# Tuning an antibody Fv against a sulfurtransferase

The target was a sulfurtransferase from Pseudomonadota.

Target sequence: MALQLDNRTIALDNDGFLRHTDDWTPELAHLIARELVGVELGEDHWPVLTLLRELYFDYDLAPANRQLVKAVRERLGRDKGSSIYLMSLFGGSPAKDAARIAGLPKPPHCL

Starting Fv, with heavy chain (HC) and light chain (LC) each numbered sequentially: VH: QVQLVQSGAEVKKPGASVKVSCKAFGYTFTSSAIHWVRQAPGQGLEWVGWIIIVLDVTNYAQKFQGRVTMTRDTSISTAYMELSRLRSDDTAVYYCARGSIGSPSLDIWGQGTMVTVSS VL: DIQMTQSPSSVSASVGDRVTIACRASESIGTDLNWYQQRPGKAPQLLIYAASSLQSGVPSRFSGSGSGTDFTLTINSLQPEDFATYYCQQGRGGRMTFGGGTKLEIK

In silico complex, binder last:
């Protein structure tokens, strides 16, 4: 699977995850969100995407939904640390779709 | 003041287990990871593993897989490292150190706990 | 795991000297490289993170540089308190490794 961004061809796997993590840019995140997830990224999305990228690159951790809820609650507060809040941002599979948008590999235990 | 305070020195026989504690002061314990690093006498630093406090997720160096367990108790802001089936070459100072989730650097270190394994 | 090779293993220098310590990674780690100072009988202290960023409270005579596989710690105008052992450390991919250390001794 592939996406076009400017003059670049961006390789994705069959599940829509980025094949080469170094291809990621904020511009690509907007494209993936719109084309693959059906979401327009706003200011409330980016703290969650940033957190996901930090967990992966610093700790080799791709969190499942429950782990993401806990991490968001700690970083961003109780009012944002819920499945309902994350679903309002990323849809019915928030950890999976947010990982897609963040340019990260598929979370373990496939949601 | 941000600090990590470790439990006191231990003397153990081969085959025993040791559990070292690391209590955090002056910051939000759940916002961090705790790393354990050891240093044998006259030797360099060796990473043992980490625990992400809020998630209770651990990762251990391959050398220690199956012998080490890292836990925490968030109600008392304390992390623990337990090392089992001790050998004489486990004799070292064991440090806990704070890592931030956003940075893999270890900015606050405990004072160290000497663990001596001898017959 | 990514191996970190530090050189030299020891260096003798005088107060006022400029000292350079090298660290090489077995594969590219970008800028995910930290430097620590350990004085005898003390816990290590963070000096430099992200290859070149000074930790708060660290004197400006310390500097770090490099990316990819080759990194350098430089101490300009060595002071008596700088005689210690220095370690580099990589933290990429959730598994940390340290260099073997460089002992800086007074000449």
């Amino acid at each position: 699977m592939a996406l076009q961004l400017d003059n670049r061809t961006i390789a994705l796997d069959n599940d829509g995850f980025l094949r080469h993590t170094d291809d990621w840019t904020p511009e690509l995140a907007h494209l993936i969100a719109r084309e693959l997830v059906g979401v327009e990224l706003g200011e409330d999305h980016w703290p969650v995407l940033t957190l996901l990228r930090e967990l992966y690159f610093d700790y080799d951790l791709a969190p499942a939904n429950r782990q993401l809820v806990k991490a968001v609650r700690e970083r961003l507060g109780r009012d944002k640390g819920s499945s309902i809040y994350l679903m309002s941002l990323f849809g019915g599979s928030p950890a999976k779709d947010a990982a897609r948008i963040a340019g990260l590999p598929k979370p373990p235990h496939c949601l | 003041q941000v600090q990590l305070v470790q439990s006191g020195a231990e003397v153990k026989k081969p085959g025993a287990s040791v559990k070292v504690s690391c209590k955090a002061f002056g910051y939000t314990f759940t916002s961090s990871a705790i790393h354990w690093v050891r240093q044998a006498p006259g030797q360099g630093l060796e990473w043992v593993g980490w625990i992400i406090i809020v998630l209770d997720v651990t990762n251990y160096a391959q050398k220690f897989q199956g012998r080490v367990t890292m836990t925490r108790d968030t109600s008392i802001s304390t992390a623990y490292m337990e090392l089992s089936r001790l050998r004489s070459d486990d004799t070292a100072v064991y440090y806990c150190a704070r890592g931030s989730i956003g940075s893999p650097s270890l900015d606050i270190w405990g004072q160290g706990t000497m663990v001596t394994v001898s017959s | 795991d990514i191996q970190m090779t530090q050189s030299p293993s020891s260096v003798s220098a005088s107060v006022g000297d400029r000292v350079t310590i090298a660290c090489r990674a077995s594969e590219s780690i970008g800028t995910d490289l930290n430097w620590y100072q350990q004085r005898p009988g003390k816990a290590p202290q963070l000096l430099i993170y992200a290859a070149s960023s000074l930790q708060s409270g660290v004197p400006s005579r310390f500097s770090g540089s490099g990316s990819g596989t080759d990194f350098t710690l430089t101490i300009n105008s060595l002071q008596p308190e700088d005689f210690a052992t220095y370690y580099c450390q990589q933290g990429r991919g959730g598994r940390m490794t340290f260099g073997g250390g460089t002992k800086l001794e007074i000449k």

Every structure and every effect on binding described here came from computation, not experiment.

## HC CDR3 and target Leu55

With HC isoleucine 101 changed to leucine, the modelled complex seemed about as tightly bound as the starting design, which remained the parent for further edits. Ile101 had rested against target Leu55, whereas leucine only grazed target Glu54, Leu55, Tyr59 and Arg75. Shifts elsewhere, including a new backbone hydrogen bond from HC Ser103 to target Tyr59, may have offset the looser fit.

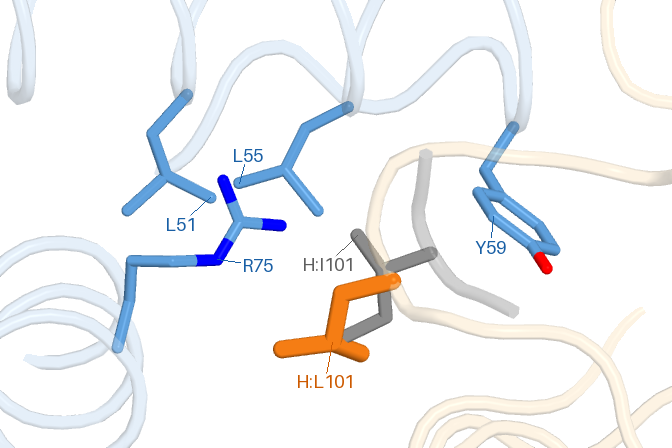
HC isoleucine 101 to leucine, with the old side chain in gray, the new one in orange, and target Leu51, Leu55, Tyr59 and Arg75 in blue. Here and below, any dashes link polar atoms that lie close in one sampled model; the discussion ignores those that don't recur across predictions.

## The loops around target Tyr59 and Glu74

Given HC leucine 55 to tryptophan and LC arginine 92 to lysine, the variant was expected to fall short of the parent in binding. HC Leu55 had lain against target Gln67 and Lys70, while LC Arg92 brushed target Phe57. The variant could not be placed reliably. A bulky indole may have crowded the target helix, but neither edit was tested alone.

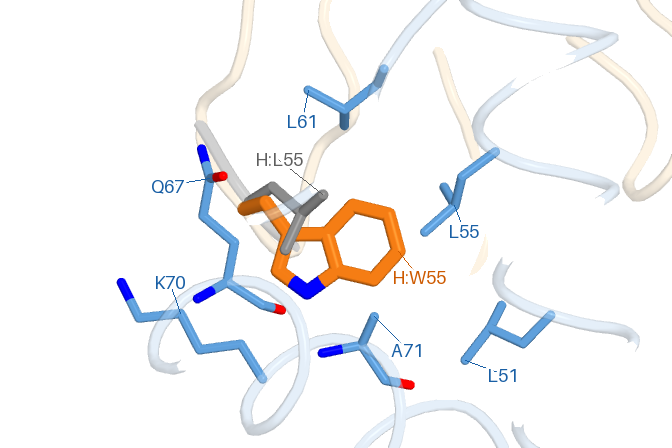
HC leucine 55 to tryptophan, overlaid on the parent's pose near target Gln67, Lys70 and Ala71.

Changing HC threonine 30 to glycine and HC glycine 99 to isoleucine gave a weaker predicted binder. Thr30 had hydrogen-bonded to target Glu74, and Gly99 had sat at the edge of target Tyr59. The new arrangement was uncertain, so either the lost hydroxyl or the added bulk could have been responsible.

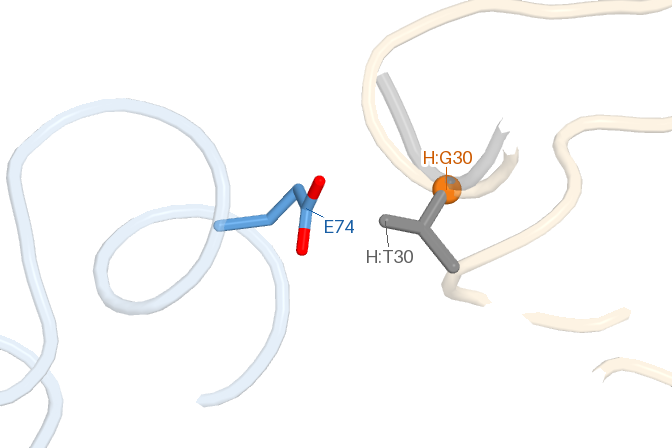
HC threonine 30 to glycine, beside target Glu74.

The model suggested that HC isoleucine 52 to threonine, with LC arginine 92 to lysine, left affinity lower than before. Ile52 had pressed against target Tyr59, and a smaller, polar threonine would offer that ring less hydrophobic surface. No dependable structure emerged to support this, and the lysine may also have contributed.

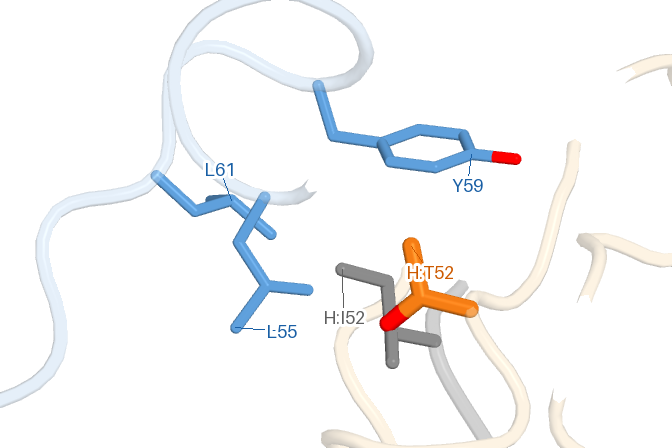
HC isoleucine 52 to threonine, near target Leu55, Tyr59 and Leu61.

With HC valine 57 changed to leucine, predicted binding ranked below the parent's. Val57 had made only glancing contact with target Leu61 and Gln67, and the variant's placement was unclear. These contacts did not explain the loss.

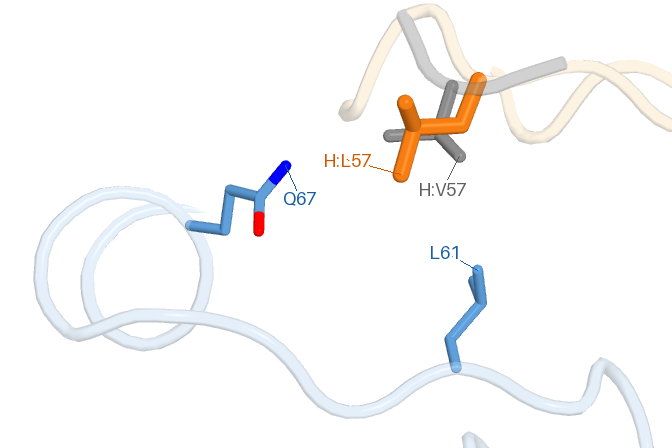
HC valine 57 to leucine, near target Leu61 and Gln67.

The computed effect of HC threonine 30 to asparagine, serine 31 to tyrosine and tryptophan 50 to methionine was to reduce binding. Thr30 and the Ser31 backbone had hydrogen-bonded to target Glu74, while Trp50 leaned on target Tyr59. This step altered both patches and yielded no trustworthy geometry, so the cost could not be assigned.

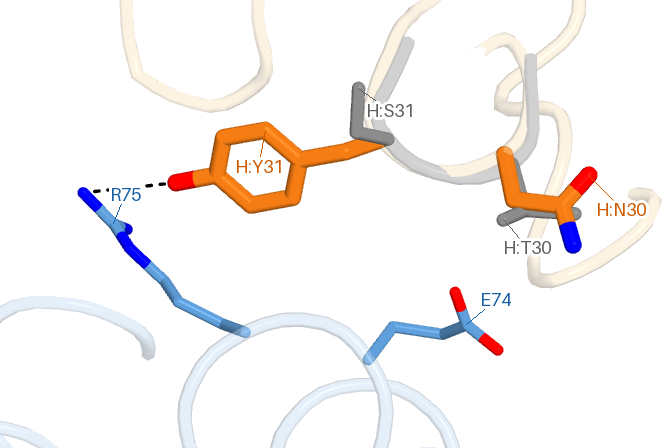
HC serine 31 to tyrosine and threonine 30 to asparagine, near target Glu74 and Arg75.

With HC isoleucine 52 changed to tryptophan, the modelled complex seemed more loosely bound. Where the indole would sit was unresolved. Together with the threonine variant, this suggested that the space beside target Tyr59 suited a medium-sized hydrophobic side chain.

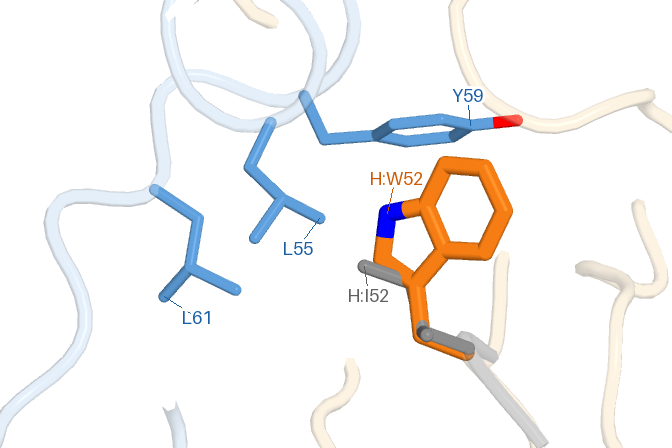
HC isoleucine 52 to tryptophan, overlaid on the parent's pose near target Leu55, Tyr59 and Leu61.

Given HC threonine 30 to valine and HC glycine 99 to tyrosine, the variant was expected to bind less well than the parent. Valine kept threonine's shape but lacked a hydroxyl for target Glu74, and tyrosine added a large ring near target Tyr59. Without a reliable structure, both explanations stayed open.

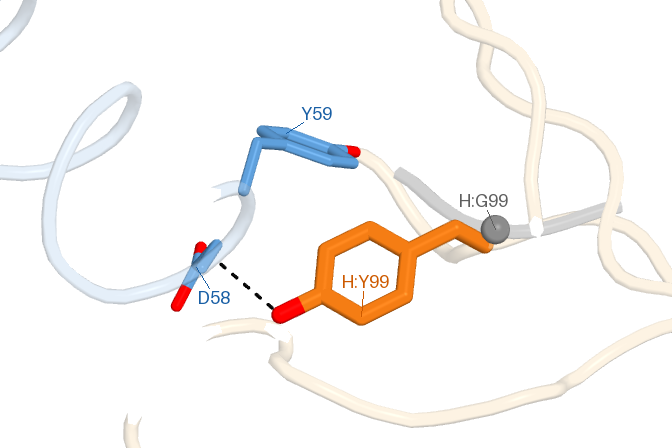
HC glycine 99 to tyrosine, near target Asp58 and Tyr59.

## The CDR3 loops and their neighbours

Changing HC serine 100 to glutamate gave a far stronger predicted binder, which became the parent. Ser100 had made a backbone hydrogen bond to target Tyr59, which Glu100 only skimmed. However, HC His35 gained a hydrogen bond to that tyrosine, and the HC Gly102 backbone gained one to target Asp58. The benefit therefore appeared indirect, perhaps from a reseating of the loop.

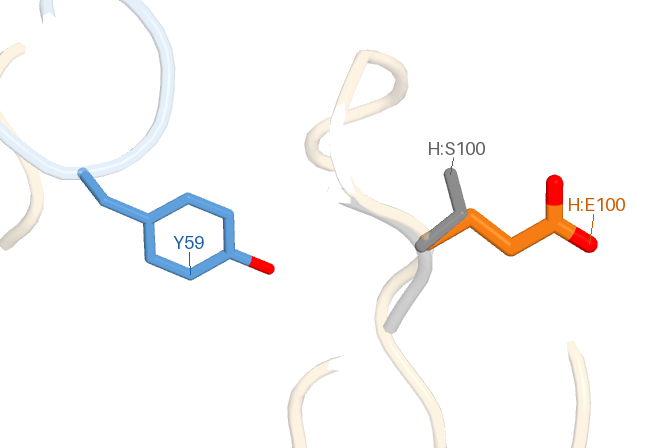
HC serine 100 to glutamate, beside target Tyr59.

The model suggested that HC histidine 35 to tyrosine, HC isoleucine 101 to valine and LC glycine 93 to alanine left affinity far lower. In the parent, His35 bonded to target Tyr59, Ile101 met target Leu55, and Gly93 lightly touched target Phe57 and Asp60. Disrupting the histidine's bond was one plausible cause, but the new contacts could not be determined.

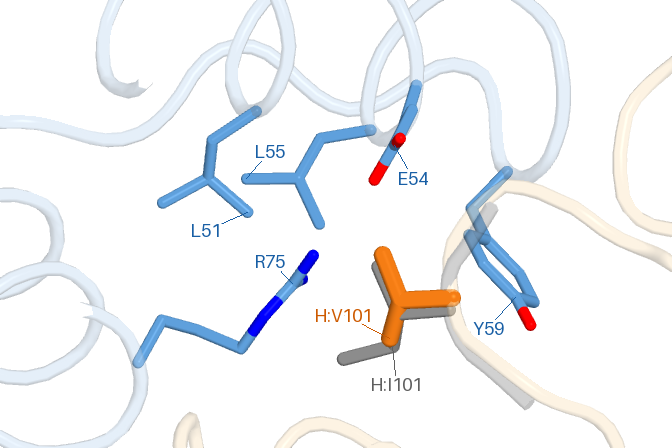
HC isoleucine 101 to valine, near target Leu55, Tyr59 and Arg75.

With HC serine 31 changed to histidine and HC serine 103 to asparagine, predicted binding ranked alongside the parent's, and neither edit was kept. His31 hydrogen-bonded to both the side chain and backbone of target Glu74, while Asn103 preserved the backbone bond to target Asp58. Extra polar contacts can bring little when they merely replace bonds to water.

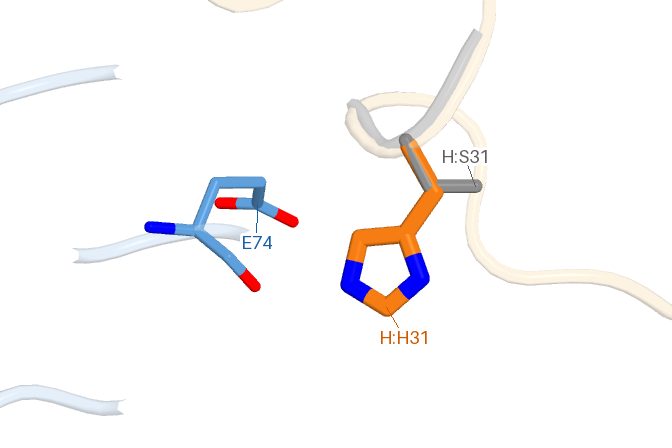
HC serine 31 to histidine, beside target Glu74.

The computed effect of HC isoleucine 101 to glutamine and LC glycine 93 to histidine was to reduce binding sharply. Glutamine put a polar amide where isoleucine had met target Leu55, and histidine added bulk near target Phe57. Either could have hurt, and no clear binding mode emerged.

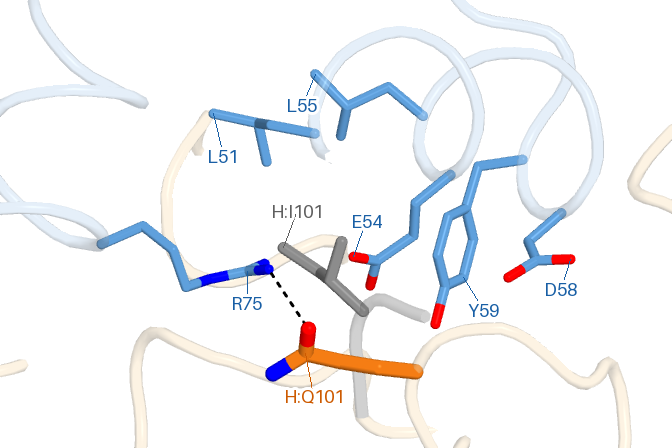
HC isoleucine 101 to glutamine, near target Glu54, Leu55, Tyr59 and Arg75.

## Along target Asp58 and Tyr59

With HC serine 103 changed to threonine, HC proline 104 to methionine and LC aspartate 32 to asparagine, the modelled complex seemed much more loosely bound. The Ser103 backbone had bonded to target Asp58, Pro104 had grazed it, and LC Asp32 had no consistent partner. The variant's geometry was uncertain, and the old contacts did not explain so large a drop.

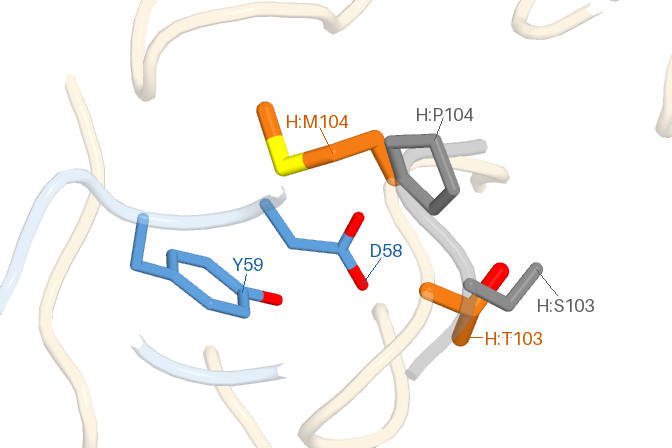
HC serine 103 to threonine and proline 104 to methionine, near target Asp58 and Tyr59.

Given HC proline 104 to methionine alone, the variant was expected to trail the parent in binding. Methionine settled against target Asp58 and Tyr59, and HC Ser103 gained a backbone bond to the tyrosine. However, HC Gly102 lost its bond to Asp58, and the negatively charged LC Asp32 now lay near that same acidic residue. These costs apparently outweighed the added packing.

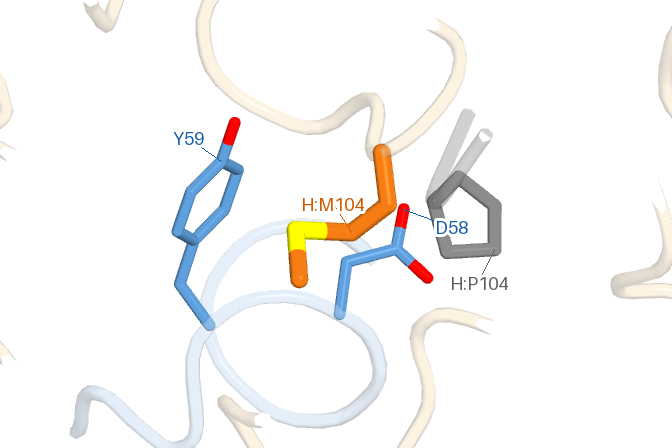
HC proline 104 to methionine, beside target Asp58 and Tyr59.

Changing HC glycine 99 to serine, serine 103 to threonine and proline 104 to methionine gave a stronger predicted binder, and all three edits passed into the new parent. Ser99 and the Thr103 backbone hydrogen-bonded to target Tyr59, while Met104 nestled against target Asp58 and Tyr59. HC His35 now also pressed on the tyrosine, and HC Glu100 formed a salt bridge with target Arg75. In exchange, HC Ile101 left target Leu55 and HC Gly102 lost its bond to Asp58. Since methionine alone had been unfavorable, its effect seemed to depend on the surrounding loop.

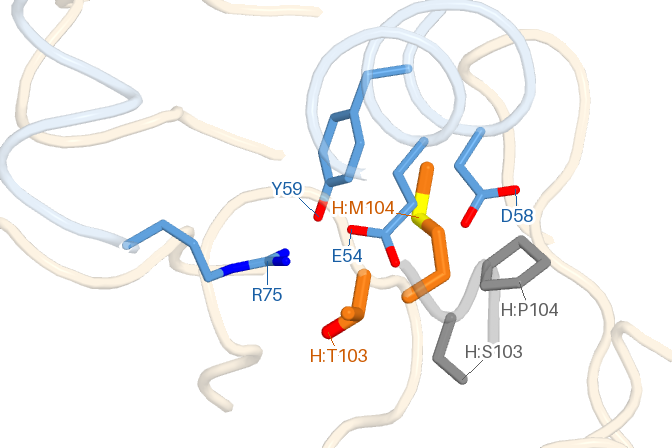
HC serine 103 to threonine and proline 104 to methionine, near target Glu54, Asp58, Tyr59 and Arg75.

The model suggested that HC tryptophan 50 to phenylalanine left affinity about where it was, and the parent kept tryptophan. Both rings lay against target Tyr59, so a smaller aromatic side chain appeared sufficient.

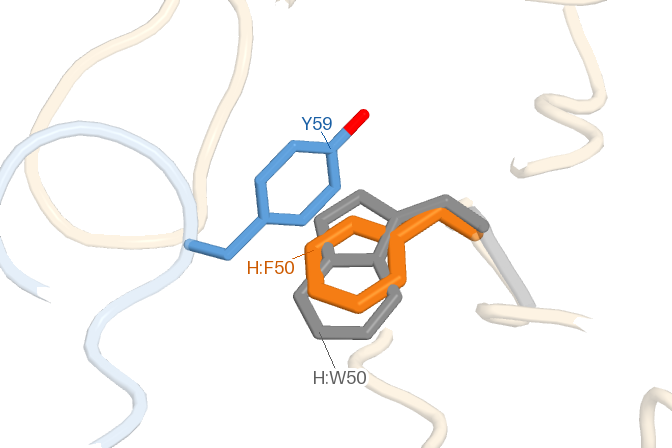
HC tryptophan 50 to phenylalanine, beside target Tyr59.

With HC serine 99 changed to alanine and HC threonine 103 back to serine, predicted binding ranked above the parent's, and both edits were kept. Ala99 gave up the hydrogen bond to target Tyr59 and only brushed it, while Ser103 retained the backbone bond to that residue. The hydroxyl at 99 thus seemed dispensable, although the contacts did not explain the gain.

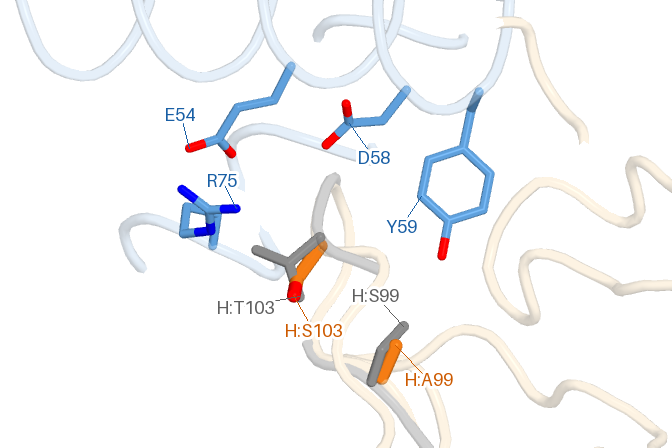
HC threonine 103 to serine and serine 99 to alanine, near target Glu54, Asp58, Tyr59 and Arg75.

## The whole interface

The best design carried HC Ala99, Glu100 and Met104 in place of the starting glycine, serine and proline. Its interface was modelled with confidence, and it was predicted to bind far better than the start.

Final sequence: VH: QVQLVQSGAEVKKPGASVKVSCKAFGYTFTSSAIHWVRQAPGQGLEWVGWIIIVLDVTNYAQKFQGRVTMTRDTSISTAYMELSRLRSDDTAVYYCARAEIGSMSLDIWGQGTMVTVSS VL: DIQMTQSPSSVSASVGDRVTIACRASESIGTDLNWYQQRPGKAPQLLIYAASSLQSGVPSRFSGSGSGTDFTLTINSLQPEDFATYYCQQGRGGRMTFGGGTKLEIK

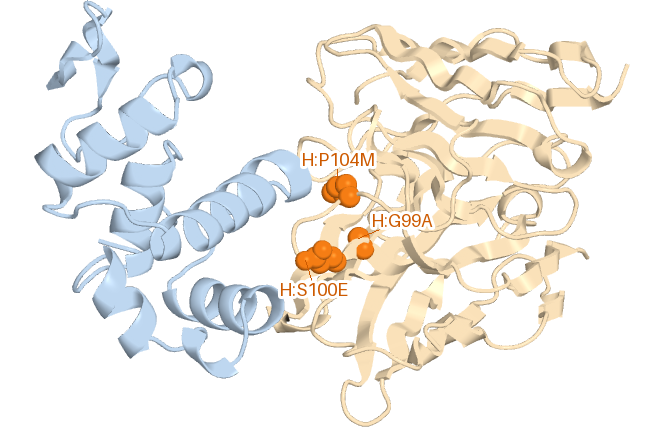
The final complex, with the target in pale blue, the binder in pale orange and side chains that differ from the start as orange spheres.

The predictions favored a binder that surrounded target Tyr59 with HC Ala33, a hydrogen-bonding His35, an aromatic ring at 50 and a medium-sized hydrophobe at 52. HC Met104 joined them profitably only alongside other loop edits, with a small alanine or serine at 99.

Glutamate at HC 100 gave the clearest single gain and ultimately paired with target Arg75, while the aliphatic HC Ile101 lay against target Ala71 and Arg75. HC Thr30 and Ser31 supplied hydrogen bonds to target Glu74, and the hydrophobic HC Val54 and Leu55 covered the helix around target Lys70. LC Gly93 and Gly94 met target Phe57 and Asp58 backbone to backbone.

The predictions disfavored tryptophan at HC 52, leucine at HC 57 and methionine at HC 104 on its own. Less certainly, because these edits came in groups, they argued against bulk at HC 55 or 99, loss of the HC Thr30 hydroxyl, polar side chains at HC 52 or 101, and replacement of HC His35 or LC Gly93.